# Fitting an antibody to a DUF424 family protein

How do you grip a surface where acidic and basic side chains sit side by side, with exposed backbone and hydrophobic groups close by? A charge that suits one neighbor may repel the next. That is the problem posed by our target, a DUF424 family protein from a Candidatus Woesearchaeota archaeon.

The target sequence: MIVKEHRHPDGKIVLAVCDSDLVGKKFEEGDKQLNLASSFYKGSEQEDLTVGDMMRNSDSVSIVGPKAIQLGLNEGIIEQESILTIAGIPYATTPLEKDI

The starting antibody Fv: VH: QVQLVQSGAEVKKPGASVKVSCKASGYTFTDVPIHWVRQAPGQGLEWMGTINPSNGNTNYAQKFQGRVSMTRDTSTSTVYMELSSLRYEDTAVYYCARPYKFVGVPPDYPGFYPLAYWGQGTLVTVSS VL: QSVLTQPASVSGSPGQSITISCTGTSSDIGYSDSVSWYQQHPGKAPKLMIYEVSERPSGVSSRFSGSKSGNTASLTISGLQAEDEADYYCFSETDSGGFVFGGGTKLTVL

Computed backbone of the complex, before any changes:
């Protein structure tokens, strides 16, 4: 999966997670746009175990794609009812509290 | 069908205040920030500030700090920009604008999204 | 306080390509990939042409392209047409949470 860590000016850490085969694509529905070509998703390839750890250590997670969403469900980071779709692509955005 | 419709042209004297409105329609008003941008005659675009309609939080350009106030009314889906202590150089067209609604980012993530939808502009003339 | 630096004017003939530069610092253009470009015809509101350095909105001609190297962003217009004659502005996020426009470039098509 492709992941990127973003540090917000207020000190929050936002993790972008996307299926590797979706990075670089755009999806539109009405006035809404999912832009996976943006710098927000321009990260690096990481193994699923590493991605799971990064999710748990982030203040907020933005997750896109069937594989990334399934990892988020398996890690308990997201709930099924928080999953949205745009042009058939599943995504979820949720704030996370750090364990420590 | 996103629309941003601004109030009409205004003529003000130096030292007065002006309050320009921007009524949003065709989308969920609290979903995206509203920016204010002005353009003096024959001059370039100038960013004035941003308001988040969901919580009323604002971020002003340093040049306008202390003279500008941005507010919103969620019941009418309207934002307001008030500029006080007007000078001749405040004569400009004032625009409201909003970015795309990008999904897949947190709602409170700082907006670096581009200004995709613009109001028609409001001419404010400061003259004696 | 700062304004991104653009040439005051550029010109080209129909069918040619031109490039408009936008130079800032590591605190704006060099800070993030947030650069967007706006076209403005006289008496009209600006129109978004490029965002995130190189992305085109739906409905914008592929003749418009964007790039960035270091602290300089560029807008390239290929196959110039008469309707491309307008003012062009770059726009960037800053490292202080604000935004800044370039000074603007008047494009003349001869």
């Amino acid at each position: 999966m492709i992941v990127k860590e973003h540090r917000h000016p207020d000190g929050k850490i936002v993790l972008a997670v996307c299926d590797s085969d979706l990075v670089g694509k755009k999806f539109e529905e009405g006035d809404k746009q999912l832009n996976l070509a943006s710098s927000f998703y321009k990260g690096s390839e990481q193994e699923d175990l590493t991605v799971g750890d990064m999710m748990r250590n982030s203040d907020s997670v933005s997750i896109v794609g069937p594989k990334a969403i399934q990892l988020g469900l398996n890690e308990g980071i997201i709930e099924q009812e928080s999953i949205l779709t745009i042009a058939g692509i599943p995504y979820a955005t949720t704030p996370l509290e750090k364990d420590i | 069908q996103v629309q941003l419709v601004q109030s009409g042209a205004e003529v003000k004297k130096p030292g007065a205040s002006v309050k320009v409105s921007c009524k949003a329609s065709g989308y969920t008003f609290t979903d995206v920030p509203i920016h204010w941008v002005r353009q003096a005659p024959g001059q370039g675009l100038e960013w004035m500030g941003t308001i988040n309609p969901s919580n009323g939080n604002t971020n002003y350009a340093q040049k306008f700090q202390g003279r500008v106030s941005m507010t919103r009314d969620t019941s009418t889906s309207t934002v307001y920009m008030e500029l006080s202590s007007l000078r001749y150089e405040d004569t400009a067209v004032y625009y409201c604008a909003r970015p795309y609604k990008f999904v897949g980012v947190p709602p409170d993530y700082p907006g670096f999204y581009p200004l995709a939808y613009w109001g028609q502009g409001t001419l404010v003339t400061v003259s004696s | 306080q700062s304004v991104l630096t653009q040439p005051a004017s550029v010109s080209g003939s129909p069918g040619q390509s031109i490039t408009i530069s936008c130079t800032g610092t590591s605190s704006d253009i060099g800070y993030s990939d947030s650069v967007s470009w706006y076209q403005q015809h006289p008496g009209k509101a600006p129109k978004l042409m490029i965002y995130e350095v190189s992305e085109r909105p739906s409905g914008v001609s592929s003749r418009f392209s964007g790039s960035k190297s270091g602290n300089t962003a560029s807008l390239t217009i290929s196959g110039l047409q008469a309707e491309d004659e307008a003012d062009y502005y770059c726009f960037s996020e800053t490292d202080s949470g604000g935004f800044v426009f370039g000074g603007g470039t008047k494009l003349t098509v001869l």

None of these binders has been made or tested, so every structure and binding effect is a prediction. Numbering runs sequentially along each chain, and residues marked heavy or light are the antibody's. We compare each variant with the incumbent, the best design so far.

## Heavy Lys101 to Asn

We begin in CDR-H3, where heavy Lys101 rests against target Lys32 and makes a backbone hydrogen bond with target Gln33. Set against the starting design, the Asn variant is a far stronger predicted binder and becomes the incumbent.

Asn keeps both interactions and adds contact with target Asp31. Light Glu52 gains a hydrogen bond to target Ser38, while light Tyr51 loses one to target Gln33. A short, neutral amide probably suits the neighboring acid and base better than a long, positive side chain.

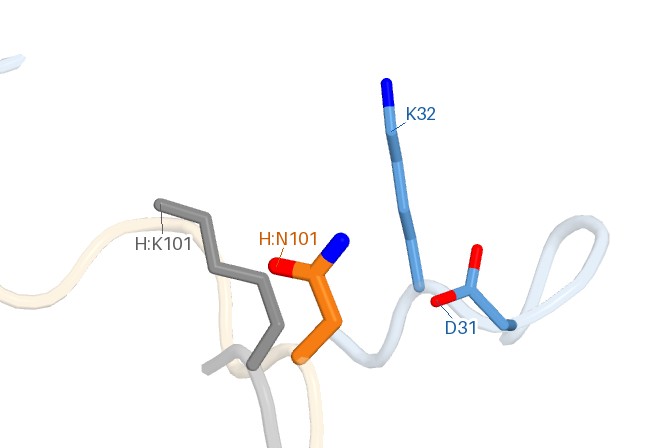
Heavy Lys101 to Asn near target Asp31 and Lys32, with the old side chain gray, the new one orange and target residues blue. Throughout, dashed lines are the polar contacts of just the one model drawn; only those that persist from model to model count as bonds in the text.

## Heavy Tyr27 to Arg, Thr50 to Val and Asn101 to Thr

Heavy Tyr27 and Asn101 both touch target Asp31; heavy Thr50 has no lasting contact. Our model suggests that these mutations together severely hinder recognition.

Arg brings positive charge near target Lys32, Thr loses the Asp31 contact, and Val stays clear. Either of the first two could hurt, but we cannot separate them.

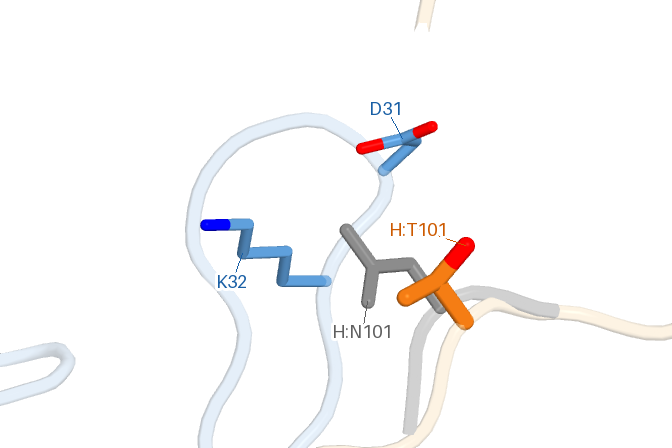
Heavy Asn101 to Thr, with target Asp31 and Lys32.

## Heavy Phe102 to Pro

Heavy Phe102 lies against target Gln33 and Asn35. We try Pro, and predicted binding drops sharply.

Pro only grazes Gln33. Nearby residues gain backbone hydrogen bonds, but these apparently cannot replace the broad aromatic face. Pro may also constrain the loop awkwardly.

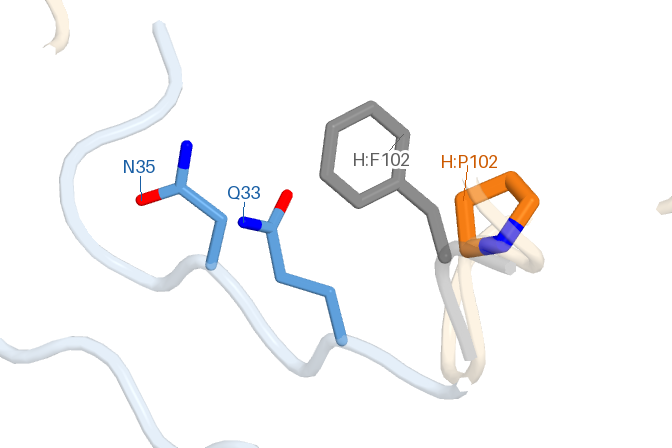
Heavy Phe102 to Pro, with target Gln33 and Asn35.

## Heavy Tyr113 to Phe

Heavy Tyr113, also in CDR-H3, has no persistent target contact. Carrying Phe, the binder is essentially unchanged in predicted binding, and the incumbent stays.

Phe makes no lasting contact either, so the hydroxyl seems dispensable.

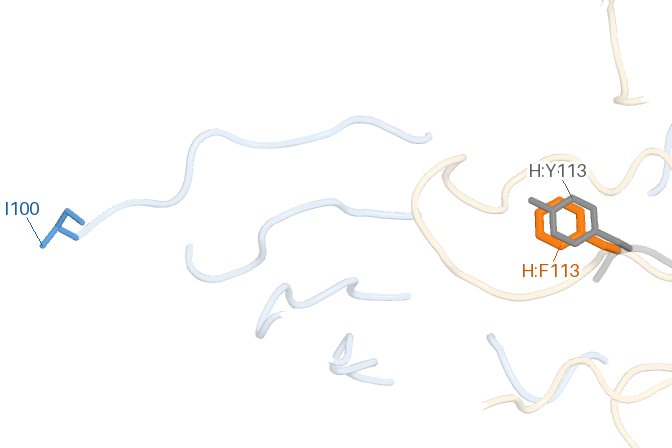
Heavy Tyr113 to Phe, with target Ile100.

## Heavy Asn101 to Met

Heavy Asn101 touches target Asp31 and Lys32. If it becomes Met, the complex is expected to form far less readily.

The backbone bond to target Gln33 survives, but the Asp31 contact goes, as does light Glu52's bond to target Ser38. Met is neutral too, so removing Lys's charge seems insufficient; the amide itself probably matters.

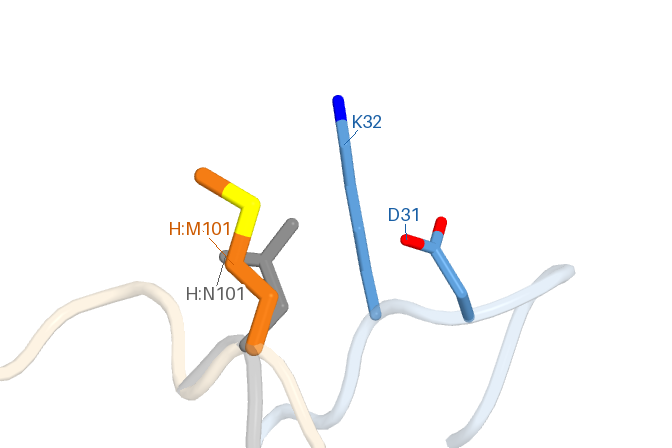
Heavy Asn101 to Met, with target Asp31 and Lys32.

## Heavy Asn101 to Tyr, light Tyr51 to Glu and light Glu55 to Phe

Here we replace heavy Asn101, beside target Asp31 and Lys32, and two residues with only glancing contacts: light Tyr51 at target Lys26 and Asn35, and light Glu55 at target Ala37 and Lys42. In the model, the binder appears to bind less tightly.

The pose shifts. Tyr bonds through its backbone to target Asp31 and Gln33. Glu forms a salt bridge with target Lys26 but approaches the like-charged Glu28, while Phe meets Lys26 and Ala37. Repulsion or the missing amide may outweigh these gains.

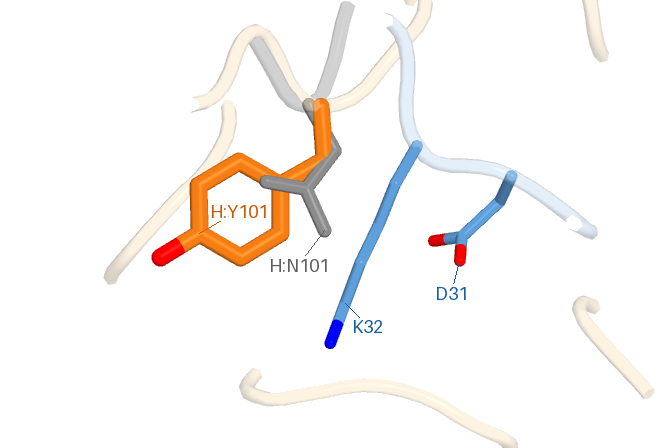
Heavy Asn101 to Tyr, with target Asp31 and Lys32.

## Heavy Pro110 to Ala

Heavy Pro110 leans on target His8. The Ala variant is a roughly equivalent predicted binder, and we keep the incumbent.

That contact disappears, while other CDR-H3 residues pick up target Thr93 and Ser38. Either His8 contributes little or the loop compensates.

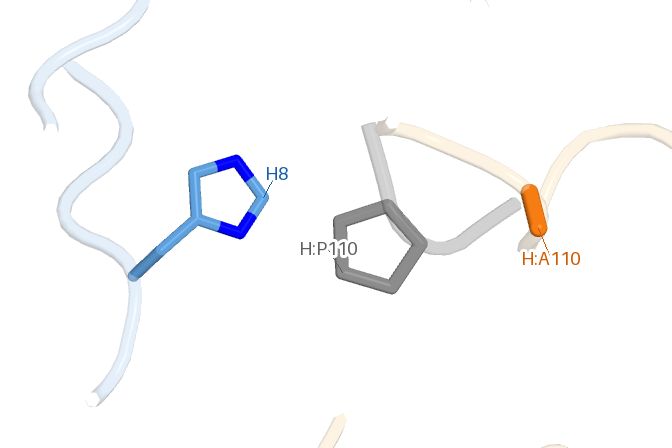
Heavy Pro110 to Ala, with target His8.

## Heavy Tyr100 to Trp

Heavy Tyr100 sits against target Gln33. Our model suggests that Trp hinders recognition.

Despite its size, Trp hardly reaches Gln33. Perhaps the larger ring cannot settle where Tyr does.

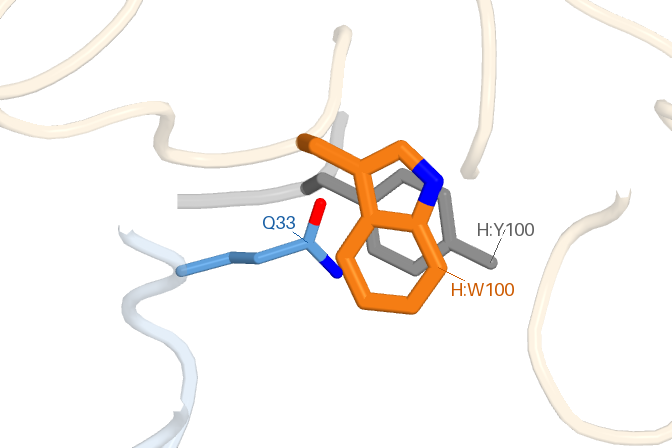
Heavy Tyr100 to Trp, with target Gln33.

## Light Arg56 to Glu

Light Arg56, in CDR-L2, just brushes target Lys26. We try Glu; binding holds about steady, per the model, and the incumbent stands.

You might expect a salt bridge, but Glu is equally peripheral, probably too loosely engaged for its charge to count.

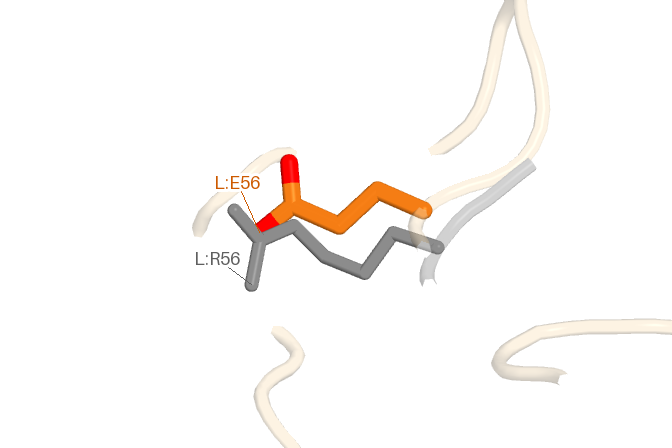
Light Arg56 to Glu, with no target residue near enough to draw.

## Heavy Pro33 to Gly, heavy Tyr100 to Leu and light Glu55 to Lys

Heavy Pro33 has no stable contact, heavy Tyr100 touches target Gln33, and light Glu55 skims target Ala37 and Lys42. Carrying all three mutations, the binder is impaired in predicted binding.

Gly stays clear, Leu loses Gln33, and Lys only brushes Ala37. Losing the Tyr ring is a plausible cause, though the other mutations may share the blame.

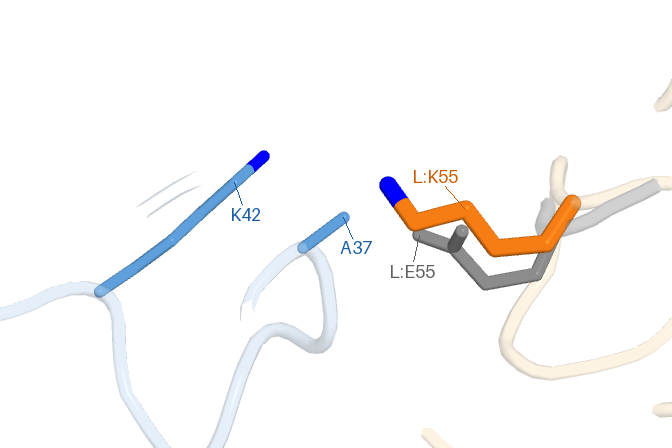
Light Glu55 to Lys, with target Ala37 and Lys42.

## Heavy Asn101 to Ile

We return to heavy Asn101, against target Asp31 and Lys32. If it becomes Ile, the complex is predicted to form much less readily.

Like Met, Ile keeps the backbone bond but loses Asp31, and heavy Tyr100 comes away from target Gln33. A hydrophobic side chain seems poorly suited to these charged neighbors.

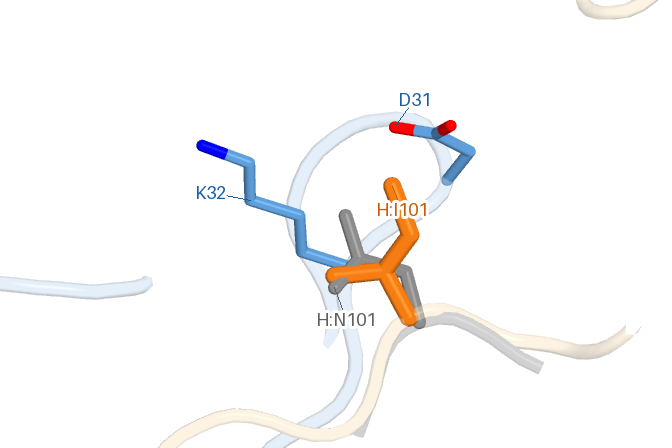
Heavy Asn101 to Ile, with target Asp31 and Lys32.

## Heavy Asn57 to Arg

Heavy Asn57, in CDR-H2, has no regular partner on the target. With Arg, the modelled binder appears to bind about as tightly, so the incumbent remains.

Arg finds no steady partner either, which probably explains the indifference.

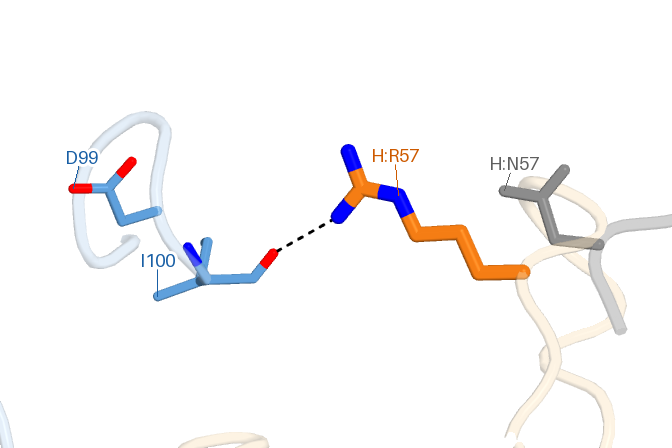
Heavy Asn57 to Arg, with target Asp99 and Ile100.

## Heavy Tyr100 to Arg

Again we replace heavy Tyr100, which rests on target Gln33. The Arg variant is a weaker predicted binder than the incumbent.

Yet Arg keeps that contact and adds a salt bridge with target Glu28. The contacts don't explain the loss; Tyr's particular shape may support the loop.

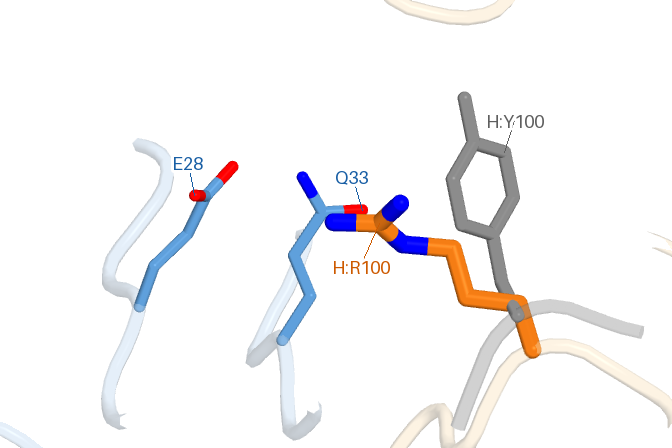
Heavy Tyr100 to Arg, with target Glu28 and Gln33.

## Heavy Pro114 to Leu

Heavy Pro114, in CDR-H3, makes no sustained target contact. Our model suggests that Leu enhances recognition, and this variant becomes the incumbent.

Leu also stays off the target. Heavy Tyr109 gains a hydrogen bond to target Ser38, while the loop loses contacts with target His6, His8 and Ser62. The benefit is presumably indirect, perhaps from freeing the backbone to resettle.

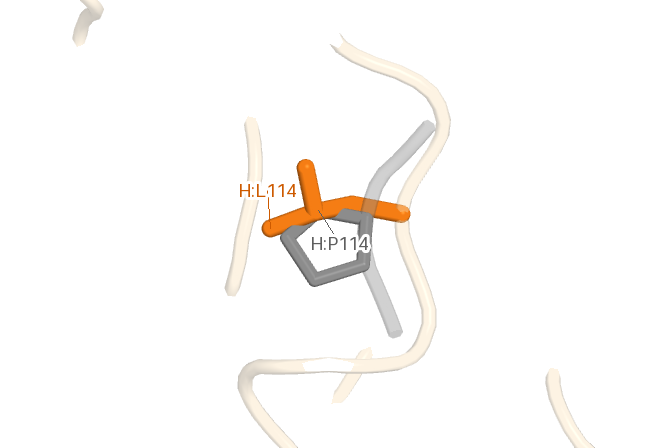
Heavy Pro114 to Leu, with no target residue near enough to draw.

## Heavy Asn52 to Asp, Pro99 to Arg and Val105 to Ala

Of these heavy residues, only Val105 steadily touches the target, at Phe40. We try all three mutations; predicted binding rises, and we carry them forward.

Ala still meets Phe40, while Asp and Arg make no lasting contact. Heavy Tyr109 trades its bond to target Ser38 for one to the Phe40 backbone, and light Tyr51 bonds to target Asn35, although heavy Asp31 nears the like-charged target Asp31. The loop may sit better, but no single mutation can take the credit.

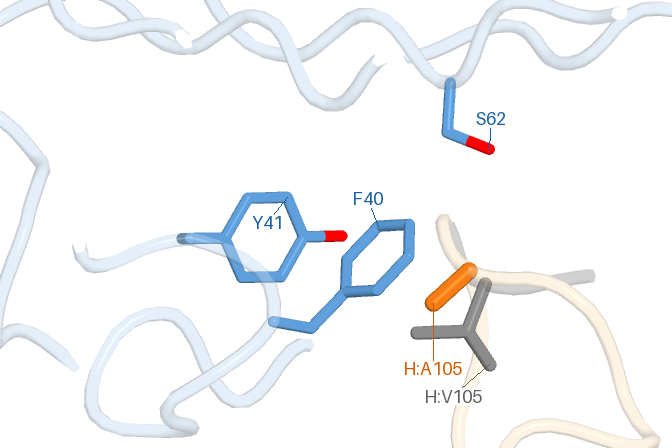
Heavy Val105 to Ala, with target Phe40, Tyr41 and Ser62.

## What the predictions favor

That variant is our best overall, predicted to bind far better than the start, with a confidently modelled interface. It carries heavy Asn52 to Asp, Pro99 to Arg, Lys101 to Asn, Val105 to Ala and Pro114 to Leu.

Its sequence: VH: QVQLVQSGAEVKKPGASVKVSCKASGYTFTDVPIHWVRQAPGQGLEWMGTIDPSNGNTNYAQKFQGRVSMTRDTSTSTVYMELSSLRYEDTAVYYCARRYNFVGAPPDYPGFYLLAYWGQGTLVTVSS VL: QSVLTQPASVSGSPGQSITISCTGTSSDIGYSDSVSWYQQHPGKAPKLMIYEVSERPSGVSSRFSGSKSGNTASLTISGLQAEDEADYYCFSETDSGGFVFGGGTKLTVL

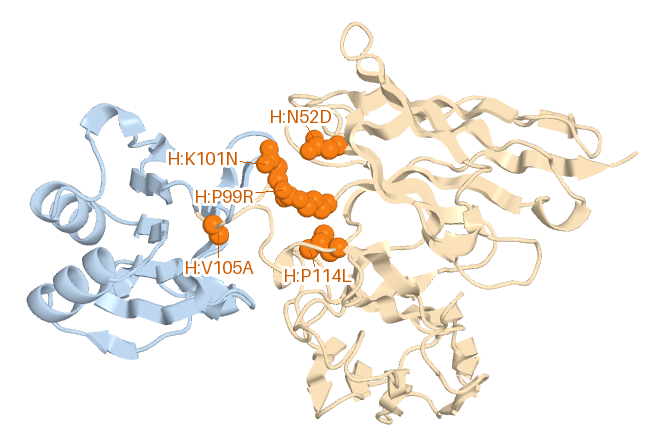
The final complex, with the target pale blue, the binder pale orange and side chains that differ from the start as orange spheres.

So what does this target want? The predictions favor a CDR-H3 lying along the target strand around Gln33, held by backbone bonds from heavy positions 101 and 103. They prefer Tyr at heavy 100, the small amide of Asn at 101, and Phe's ring at 102. Hydrophobic heavy Val103, never varied, reaches target Leu34, Ile86 and Tyr91, while heavy Ala105, Pro106 and Tyr109 gather around target Phe40. Heavy Arg98 and light Glu55 form salt bridges with target Asp31 and Lys42, respectively.

Away from direct contact, the predictions favor Leu over Pro at heavy 114. They argue against Lys or hydrophobic side chains at heavy 101, Pro at 102, and Trp or Arg at 100, and against assuming that a new salt bridge means tighter binding.